# Shaping a nanobody against a Bacteroidota four-helix bundle

The surface covered by this nanobody ran along the C-terminal helix of a four-helix bundle protein from a Bacteroidota bacterium, extending onto the N-terminal segment and a neighbouring helix. It mixed aliphatic and aromatic side chains with polar and charged ones.

Target sequence: MQNQHFISWTETFTQNIMLSTFRTDGNHVERFIHDKLNDSVIYLNKICKKMHESETISGFYNLLCVYVQETKNCLYWYERSLDYELADLNNSRILLNQGKSMLSVLEATLKVINLQEKIN

Starting nanobody: QVQLVESGGGLVQPGGSLRLSCAASGFTFGRYILNWYRQVPGQGLEWVTSITPSGIPDYADSVKGRFTVSRDNPKSTVSLQMNSLKPEDTGVYYCMALNVSWKFSFHWGQGTQVTVSS

All structures and outcomes here were computed, so every change in binding is a prediction rather than a measurement. Numbering is sequential along each chain and follows no antibody scheme. A script chose the swaps and applied them to the best design so far, called the incumbent. Target residues are labelled as such, and all others belong to the nanobody.

## Trial 1: Met96→Phe

Met96, at the base of CDR3, only grazed target Val105. Replacing it with Phe was predicted to impair binding. The ring did pack against target Val105, and Leu45 gained a backbone hydrogen bond to target Ser104, so the contacts do not explain the result.

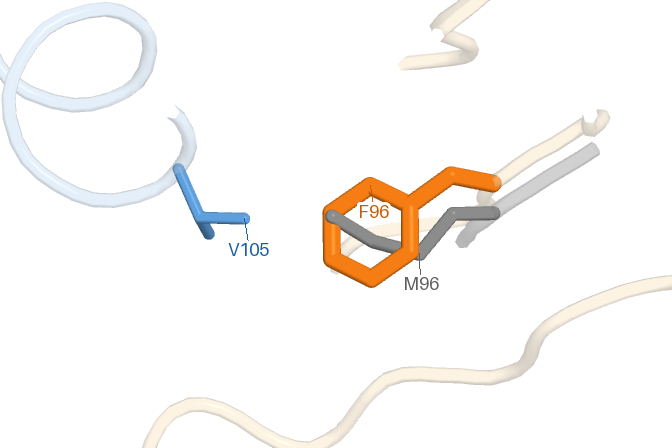
Met96→Phe beside target Val105, with the old side chain gray, the new one orange and the target blue. Each close-up shows one of several predicted models, with close polar atoms joined by dashes; the text counts only contacts that most of the models share.

## Trial 2: Ser50→Thr, Phe104→Tyr, Phe106→Tyr

Ser50 in CDR2 brushed target Val112. In CDR3, Phe104 lay against target Phe6, Phe60 and Thr109, and Phe106 against target His5, Phe6 and Trp9.

By the model, this variant was far less likely to bind. It could not be placed reliably on the target. Burying new hydroxyls among nonpolar side chains may have been costly, but no swap was isolated.

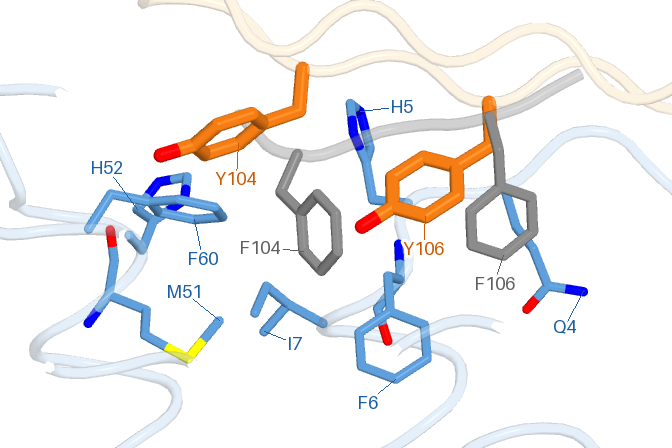
Phe104→Tyr and Phe106→Tyr laid onto the earlier design's pose, near target His5, Phe6 and Phe60.

## Trial 3: Ser50→Ile, Pro53→Leu, Phe104→Leu

Ser50 and Pro53 in CDR2 lightly touched target Val112 and Gln116, respectively, while Phe104 met target Phe6, Phe60 and Thr109. The combination was computed to be unfavorable.

Ile50 packed against target Ala108 and Val112, but Leu104 lost target Thr109 and Val100 lost target Ile113. Looser CDR3 packing may have outweighed the gains in CDR2.

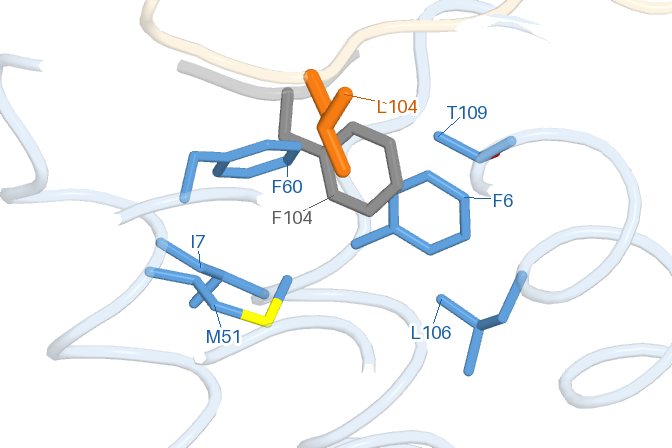
Phe104→Leu among target Phe6, Phe60 and Thr109.

## Trial 4: Ile56→Tyr, Pro57→Gly, Met96→Ile

Ile56 in CDR2 rested on target Ile119, while Pro57 skimmed target Leu115 and Met96 skimmed target Val105. These swaps were expected to reduce affinity greatly, and no dependable bound structure emerged. Trading rigid proline for flexible glycine could have loosened CDR2, though the other swaps remain suspects.

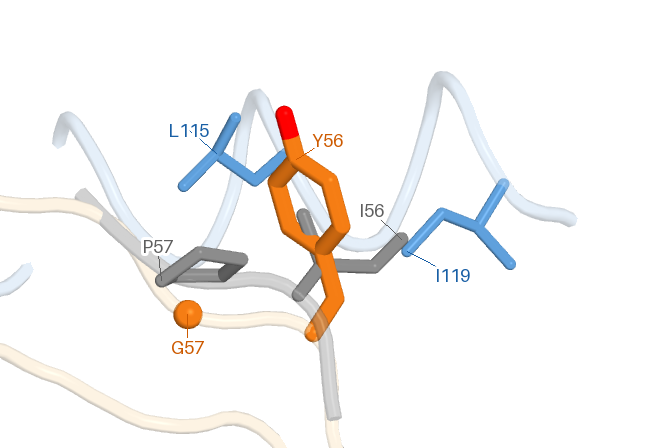
Ile56→Tyr and Pro57→Gly with target Leu115 and Ile119.

## Trial 5: Ile33→Val, Val100→Ile, Ser105→Tyr

Ile33 in CDR1 contacted target Val112. In CDR3, Val100 contacted target Ile113, and Ser105 had no consistent partner. The modelled interface improved, and this variant became the incumbent.

Val33 still met target Val112. Ile100, one carbon larger than Val, kept target Ile113 and reached target Ile57 and Phe60, bridging the helices. Tyr105 settled against target His5, and Thr52 picked up target Leu115. The broader CDR3 packing probably helped, although the credit belongs to the swaps as a set.

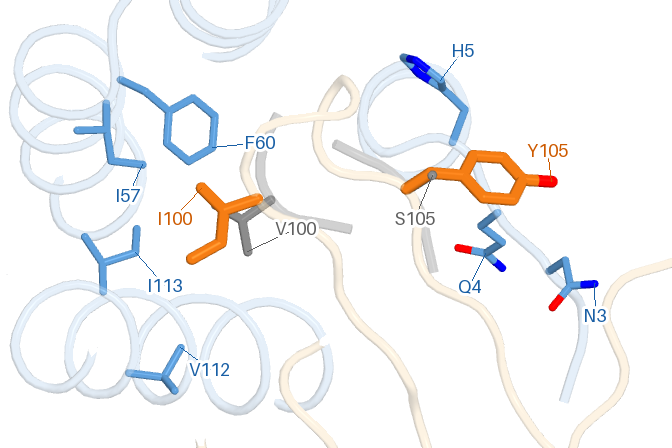
Val100→Ile and Ser105→Tyr with target His5, Ile57, Phe60 and Ile113.

## Trial 6: Leu98→Ile, Tyr105→Ser, Phe106→His

Leu98 in CDR3 sat on target Thr109, and Tyr105 on target His5. Phe106 touched target Phe6, Trp9 and Val105, and its backbone hydrogen-bonded to that of target Gln4. The set was predicted to impair binding.

Ile98 and Ser105 made only glancing contacts. His106 added hydrogen bonding to target Gln4 but lost target Val105. The extra polar contact apparently did not repay the lost packing.

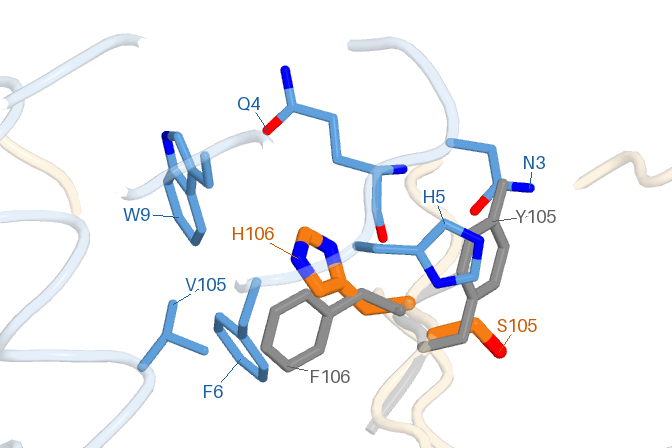
Phe106→His and Tyr105→Ser near target Gln4, His5, Phe6 and Trp9.

## Trial 7: Thr52→Pro, Ile100→Leu, Phe104→Tyr

Thr52 in CDR2 leaned on target Leu115. Ile100 spanned target Ile57, Phe60 and Ile113, and Phe104 met target Phe6, Phe60 and Thr109. The modelled interface deteriorated sharply.

Pro52 only grazed target Gln116, Leu100 lay on target Ile113 and Gln116, and Tyr104 retained just target Phe60. Neither CDR3 side chain bridged helices any longer, a plausible source of the penalty.

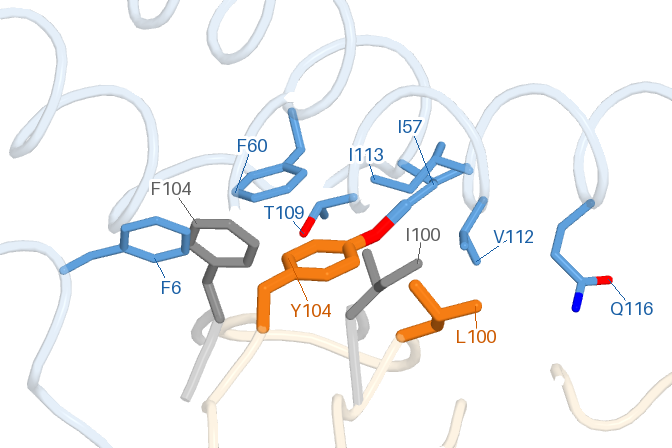
Phe104→Tyr and Ile100→Leu with target Phe6, Ile57, Phe60 and Ile113.

## Trial 8: Asp58→Asn, Tyr105→Ser, Phe106→Tyr

Asp58 in CDR2 formed a salt bridge with target Lys111 and touched target Leu115. Tyr105 met target His5, and Phe106 engaged target Gln4, Phe6, Trp9 and Val105. The model rated the variant less likely to bind.

Neutral Asn58 gave up the salt bridge, Ser105 found no lasting contact, and Tyr106 kept only target Phe6. Any of these losses could have contributed.

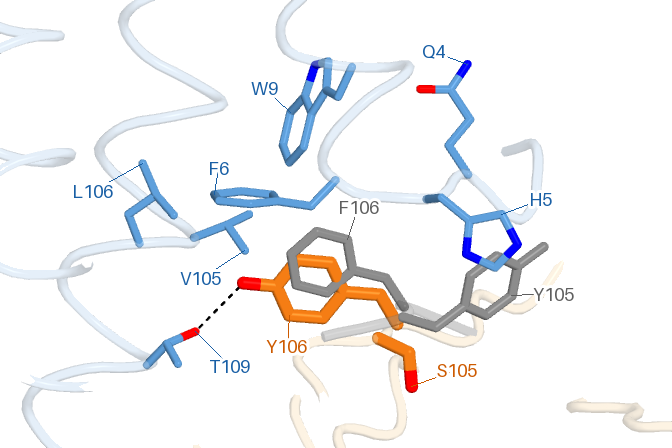
Phe106→Tyr and Tyr105→Ser beside target His5, Phe6, Trp9 and Val105.

## Trial 9: Ser50→Ala, Phe104→Arg, Phe106→Tyr

Ser50 lay at the edge of target Val112. Phe104 contacted target Phe6, Phe60 and Thr109, and Phe106 contacted target Gln4, Phe6, Trp9 and Val105. Together the swaps were computed to be strongly unfavorable.

Ala50 remained marginal, Arg104 held only target Phe60, and Tyr106 lost target Trp9 and the backbone bond to target Gln4. A charge probably suited this largely nonpolar patch poorly, though Tyr106 may share the blame.

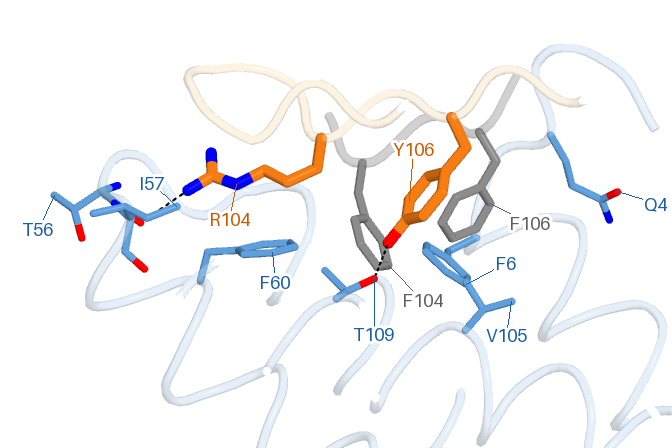
Phe106→Tyr and Phe104→Arg with target Phe6, Phe60 and Val105.

## Trial 10: Ile56→Asn, Leu98→Ile, His107→Arg

In this incumbent, Ile56 just reached target Leu115, Leu98 packed against target Thr109, and His107 in CDR3 brushed target Asn3. The swaps were expected to reduce affinity.

Asn56 met target Ile119 and Arg107 rested on target Asn3. However, Ile98 drew back from target Thr109, as in trial 6, and Phe106 lost target Val105. Branching next to the backbone may fit position 98 poorly.

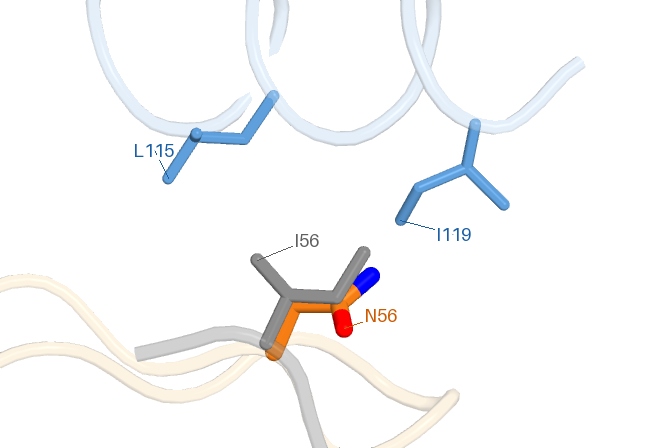
Ile56→Asn next to target Leu115 and Ile119.

## Trial 11: Ile100→Trp, Phe104→Met, Phe106→Leu

Ile100 touched target Ile57, Phe60 and Ile113. Phe104 touched target Phe6, Phe60 and Thr109, and Phe106 engaged target Gln4, Phe6, Trp9 and Val105. Predicted binding was essentially unchanged, so the incumbent stayed.

Flexible, nonpolar Met104 preserved the old ring's partners. Trp100 exchanged target Phe60 for target Gln116, and Leu106 kept all but target Val105. A level result like this can mean either harmless swaps or opposing effects.

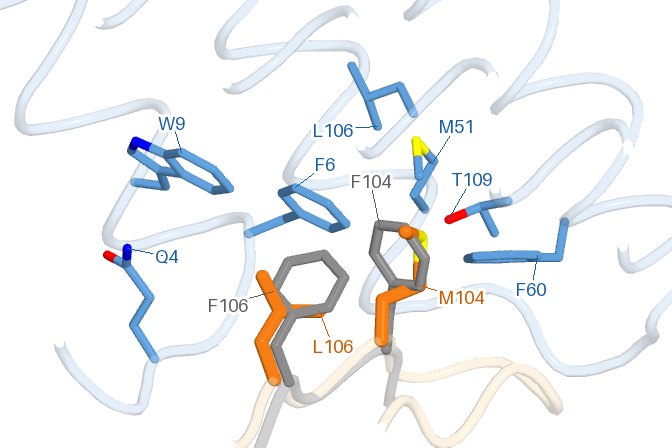
Phe106→Leu and Phe104→Met among target Phe6, Trp9, Phe60 and Thr109.

## Trial 12: Phe106→Leu

Phe106 lay against target Phe6, Trp9 and Val105, with its backbone bonded to target Gln4. On its own, Leu was predicted to improve binding, and it was carried forward in the new incumbent.

Leu106 kept all those contacts, while Phe104 gained packing against target Met51 and a backbone-to-backbone hydrogen bond with target Phe6. The smaller side chain may have let the loop seat more closely. This also suggests that Trp100 and Met104, taken together, had cancelled the benefit in trial 11.

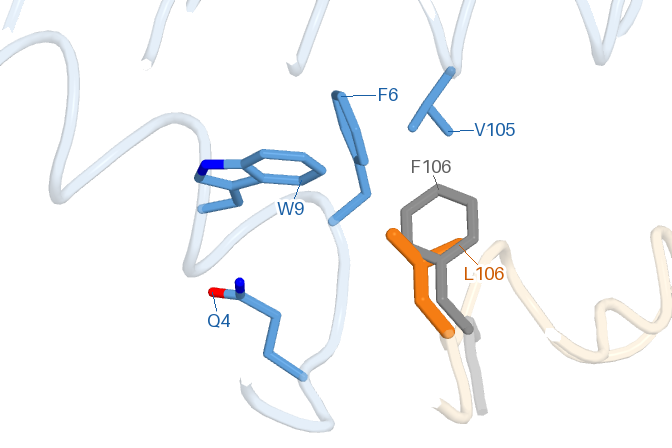
Phe106→Leu with target Gln4, Phe6, Trp9 and Val105.

## Trial 13: Leu106→Ile

Leu106 bonded to the backbone of target Gln4 and nestled among target Phe6, Trp9 and Val105. With its isomer in place, the modelled interface deteriorated.

Ile106 kept the bond but packed only against target Trp9. Phe104 lost target Met51 and its backbone bond to target Phe6. Since Leu and Ile are the same size, the position of the branch likely mattered.

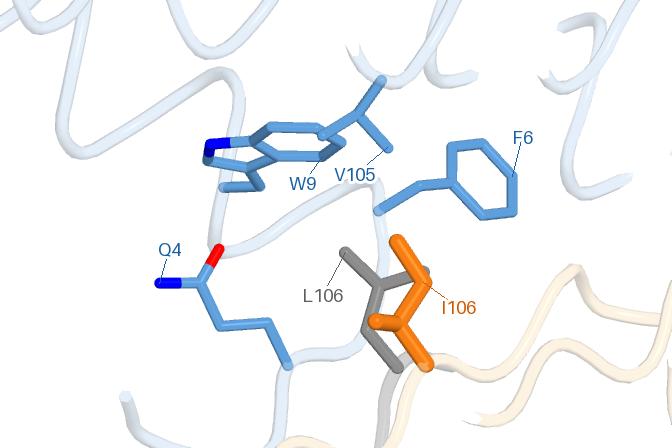
Leu106→Ile beside target Gln4, Phe6, Trp9 and Val105.

## Trial 14: Ser50→Gln, Pro53→Leu, Phe104→Ile

Ser50 and Pro53 grazed target Val112 and Gln116, respectively. Phe104 now sat among target Phe6, Met51, Phe60, Leu106 and Thr109. The model made binding much less likely and gave no trustworthy placement. Disturbing the well-surrounded position 104 was a plausible cause, but there were no contacts to confirm it.

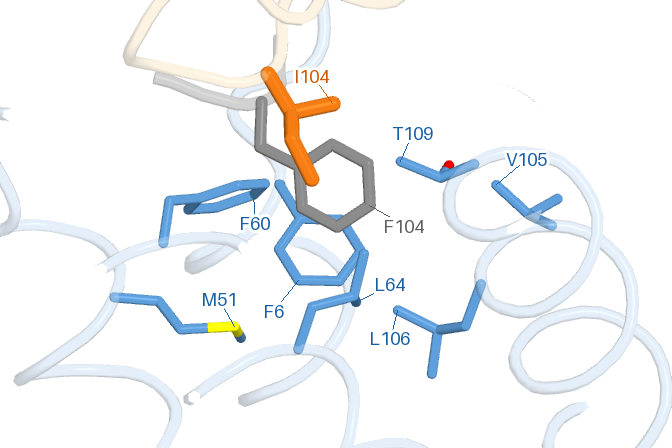
Phe104→Ile with target Phe6, Met51, Phe60 and Thr109.

## Trial 15: Asp58→Asn, Leu98→Ser, Ile100→Val

Asp58 paired with target Lys111, Leu98 covered target Thr109, and Ile100 spanned target Ile57, Phe60 and Ile113. The swaps were predicted to impair binding severely.

The salt bridge disappeared, Ser98 had no stable partner, and Val100 touched only target Thr109. Phe104 also lost its backbone bond. Removing both charge pairing and nonpolar bulk probably compounded the cost.

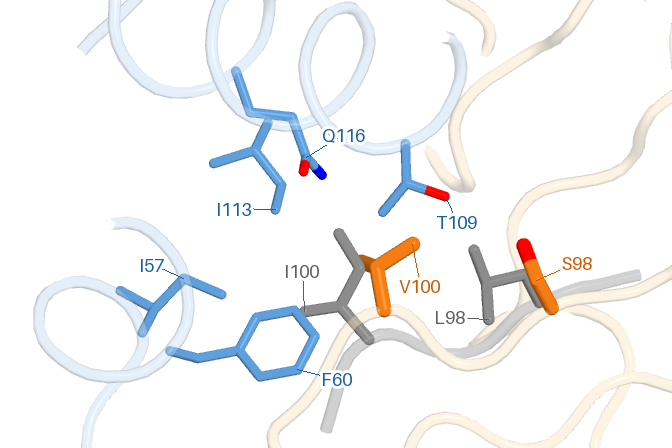
Ile100→Val and Leu98→Ser near target Ile57, Phe60, Thr109 and Ile113.

## Trial 16: Phe104→Ile

Phe104 packed among target Phe6, Met51, Phe60, Leu106 and Thr109 and bonded to the backbone of target Phe6. This single swap was computed to be highly unfavorable.

Ile104 retained only target Phe60, and neighbouring Tyr105 lost target Asn3 and Gln4. Hydrophobicity alone seemed insufficient, as the shorter, branched side chain probably could not fill the ring's space. This swap could by itself account for trial 14.

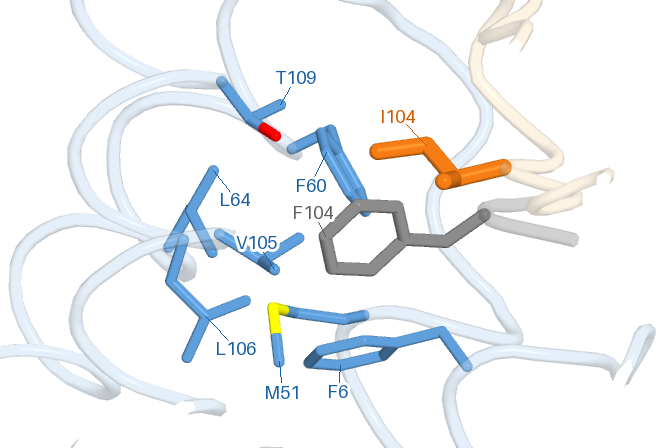
Phe104→Ile among target Phe6, Met51, Phe60, Leu106 and Thr109.

## Trial 17: Leu106→Trp

The nanobody's Leu106 contacted target Phe6, Trp9 and Val105 and hydrogen-bonded to target Gln4. Trp was expected to reduce affinity.

The indole kept the same packing partners, but the backbone bonds from position 106 to target Gln4 and from Phe104 to target Phe6 vanished. Its bulk likely held the loop away from the target's main chain.

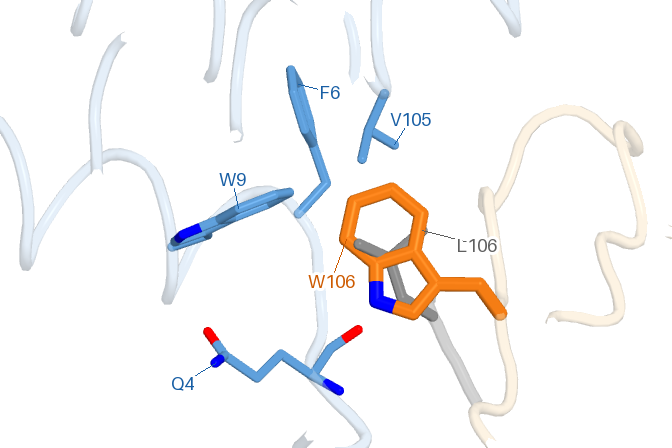
Leu106→Trp with target Gln4, Phe6, Trp9 and Val105.

## Trial 18: Ile100→Trp, Tyr105→Leu, Leu106→Tyr

Ile100 met target Ile57, Phe60 and Ile113, and Tyr105 lay along target Asn3, Gln4 and His5. Leu106 packed against target Phe6, Trp9 and Val105. The modelled interface deteriorated greatly.

Packing shrank to target Gln116 for Trp100, target His5 for Leu105 and target Val105 for Tyr106. Framework Trp47 also lost target Ala108 and Lys111, hinting that a poorly fitting CDR3 had shifted the whole nanobody.

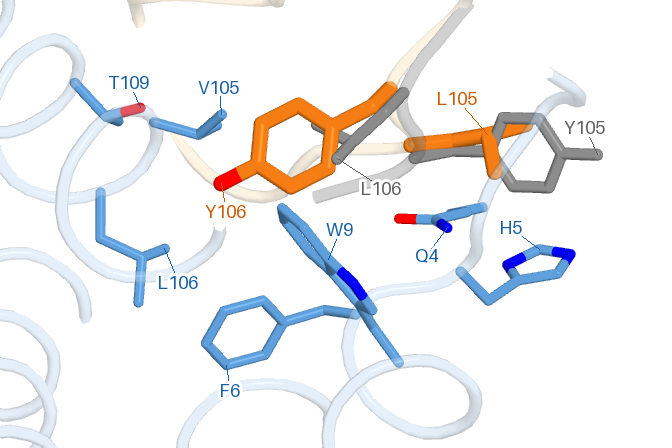
Leu106→Tyr and Tyr105→Leu near target His5, Phe6, Trp9 and Val105.

## Trial 19: Ser50→Ala

Ser50 made only faint contact with target Val112. Removing its hydroxyl left the nanobody less likely to bind, by the model. Ala50 touched the same residue just as lightly, so the contacts offer no explanation. The hydroxyl might support the nanobody's own structure.

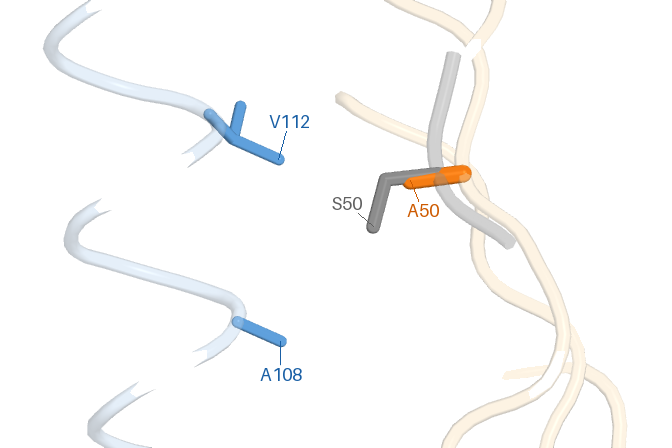
Ser50→Ala beside target Ala108 and Val112.

## The final design and what this target wants

The best design was the incumbent from trial 12, carrying Ile33→Val, Val100→Ile, Ser105→Tyr and Phe106→Leu. By the model it was far more likely to bind than the start, and its interface was predicted with confidence.

Final nanobody: QVQLVESGGGLVQPGGSLRLSCAASGFTFGRYVLNWYRQVPGQGLEWVTSITPSGIPDYADSVKGRFTVSRDNPKSTVSLQMNSLKPEDTGVYYCMALNISWKFYLHWGQGTQVTVSS

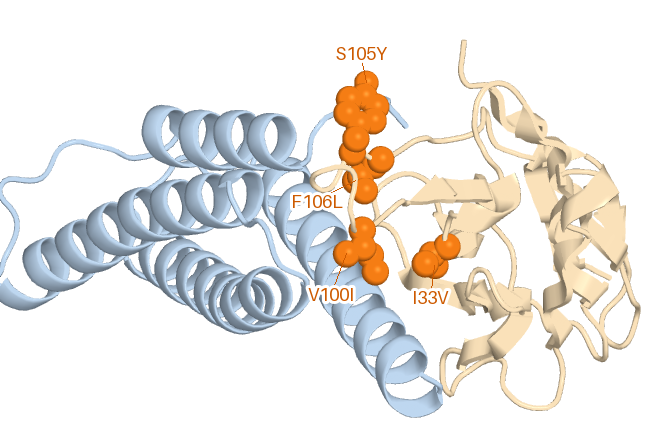
The final complex, with the target pale blue, the nanobody pale orange and side chains that differ from the start as orange spheres.

The predictions favor a closely fitted, nonpolar CDR3 whose backbone pairs with target Gln4 and Phe6. At its centre is Phe104, reaching across target Phe6, Met51, Phe60, Leu106 and Thr109. Position 106 prefers Leu over Phe, Ile or Trp. Leu98 on target Thr109, Ile100 between the helices and Tyr105 along the N-terminal segment also appear useful, though they were changed only in combinations.

Outside CDR3, the predictions favor keeping Ser50 and, less certainly, the acidic Asp58 opposite target Lys111. Val33, Thr52 and Ile56 line the C-terminal helix. Framework Tyr37, Leu45, Trp47 and Trp108 also carry the modelled interface but were never varied.

The predictions argue against Ile at 104 and Phe at 96. Every combination with Tyr, Leu or Arg at 104, or Tyr or His at 106, was also computed to be unfavorable. Added bulk or an extra contact was no guarantee of a predicted gain: the favored side chains filled the nonpolar patch while leaving the backbones close enough to pair.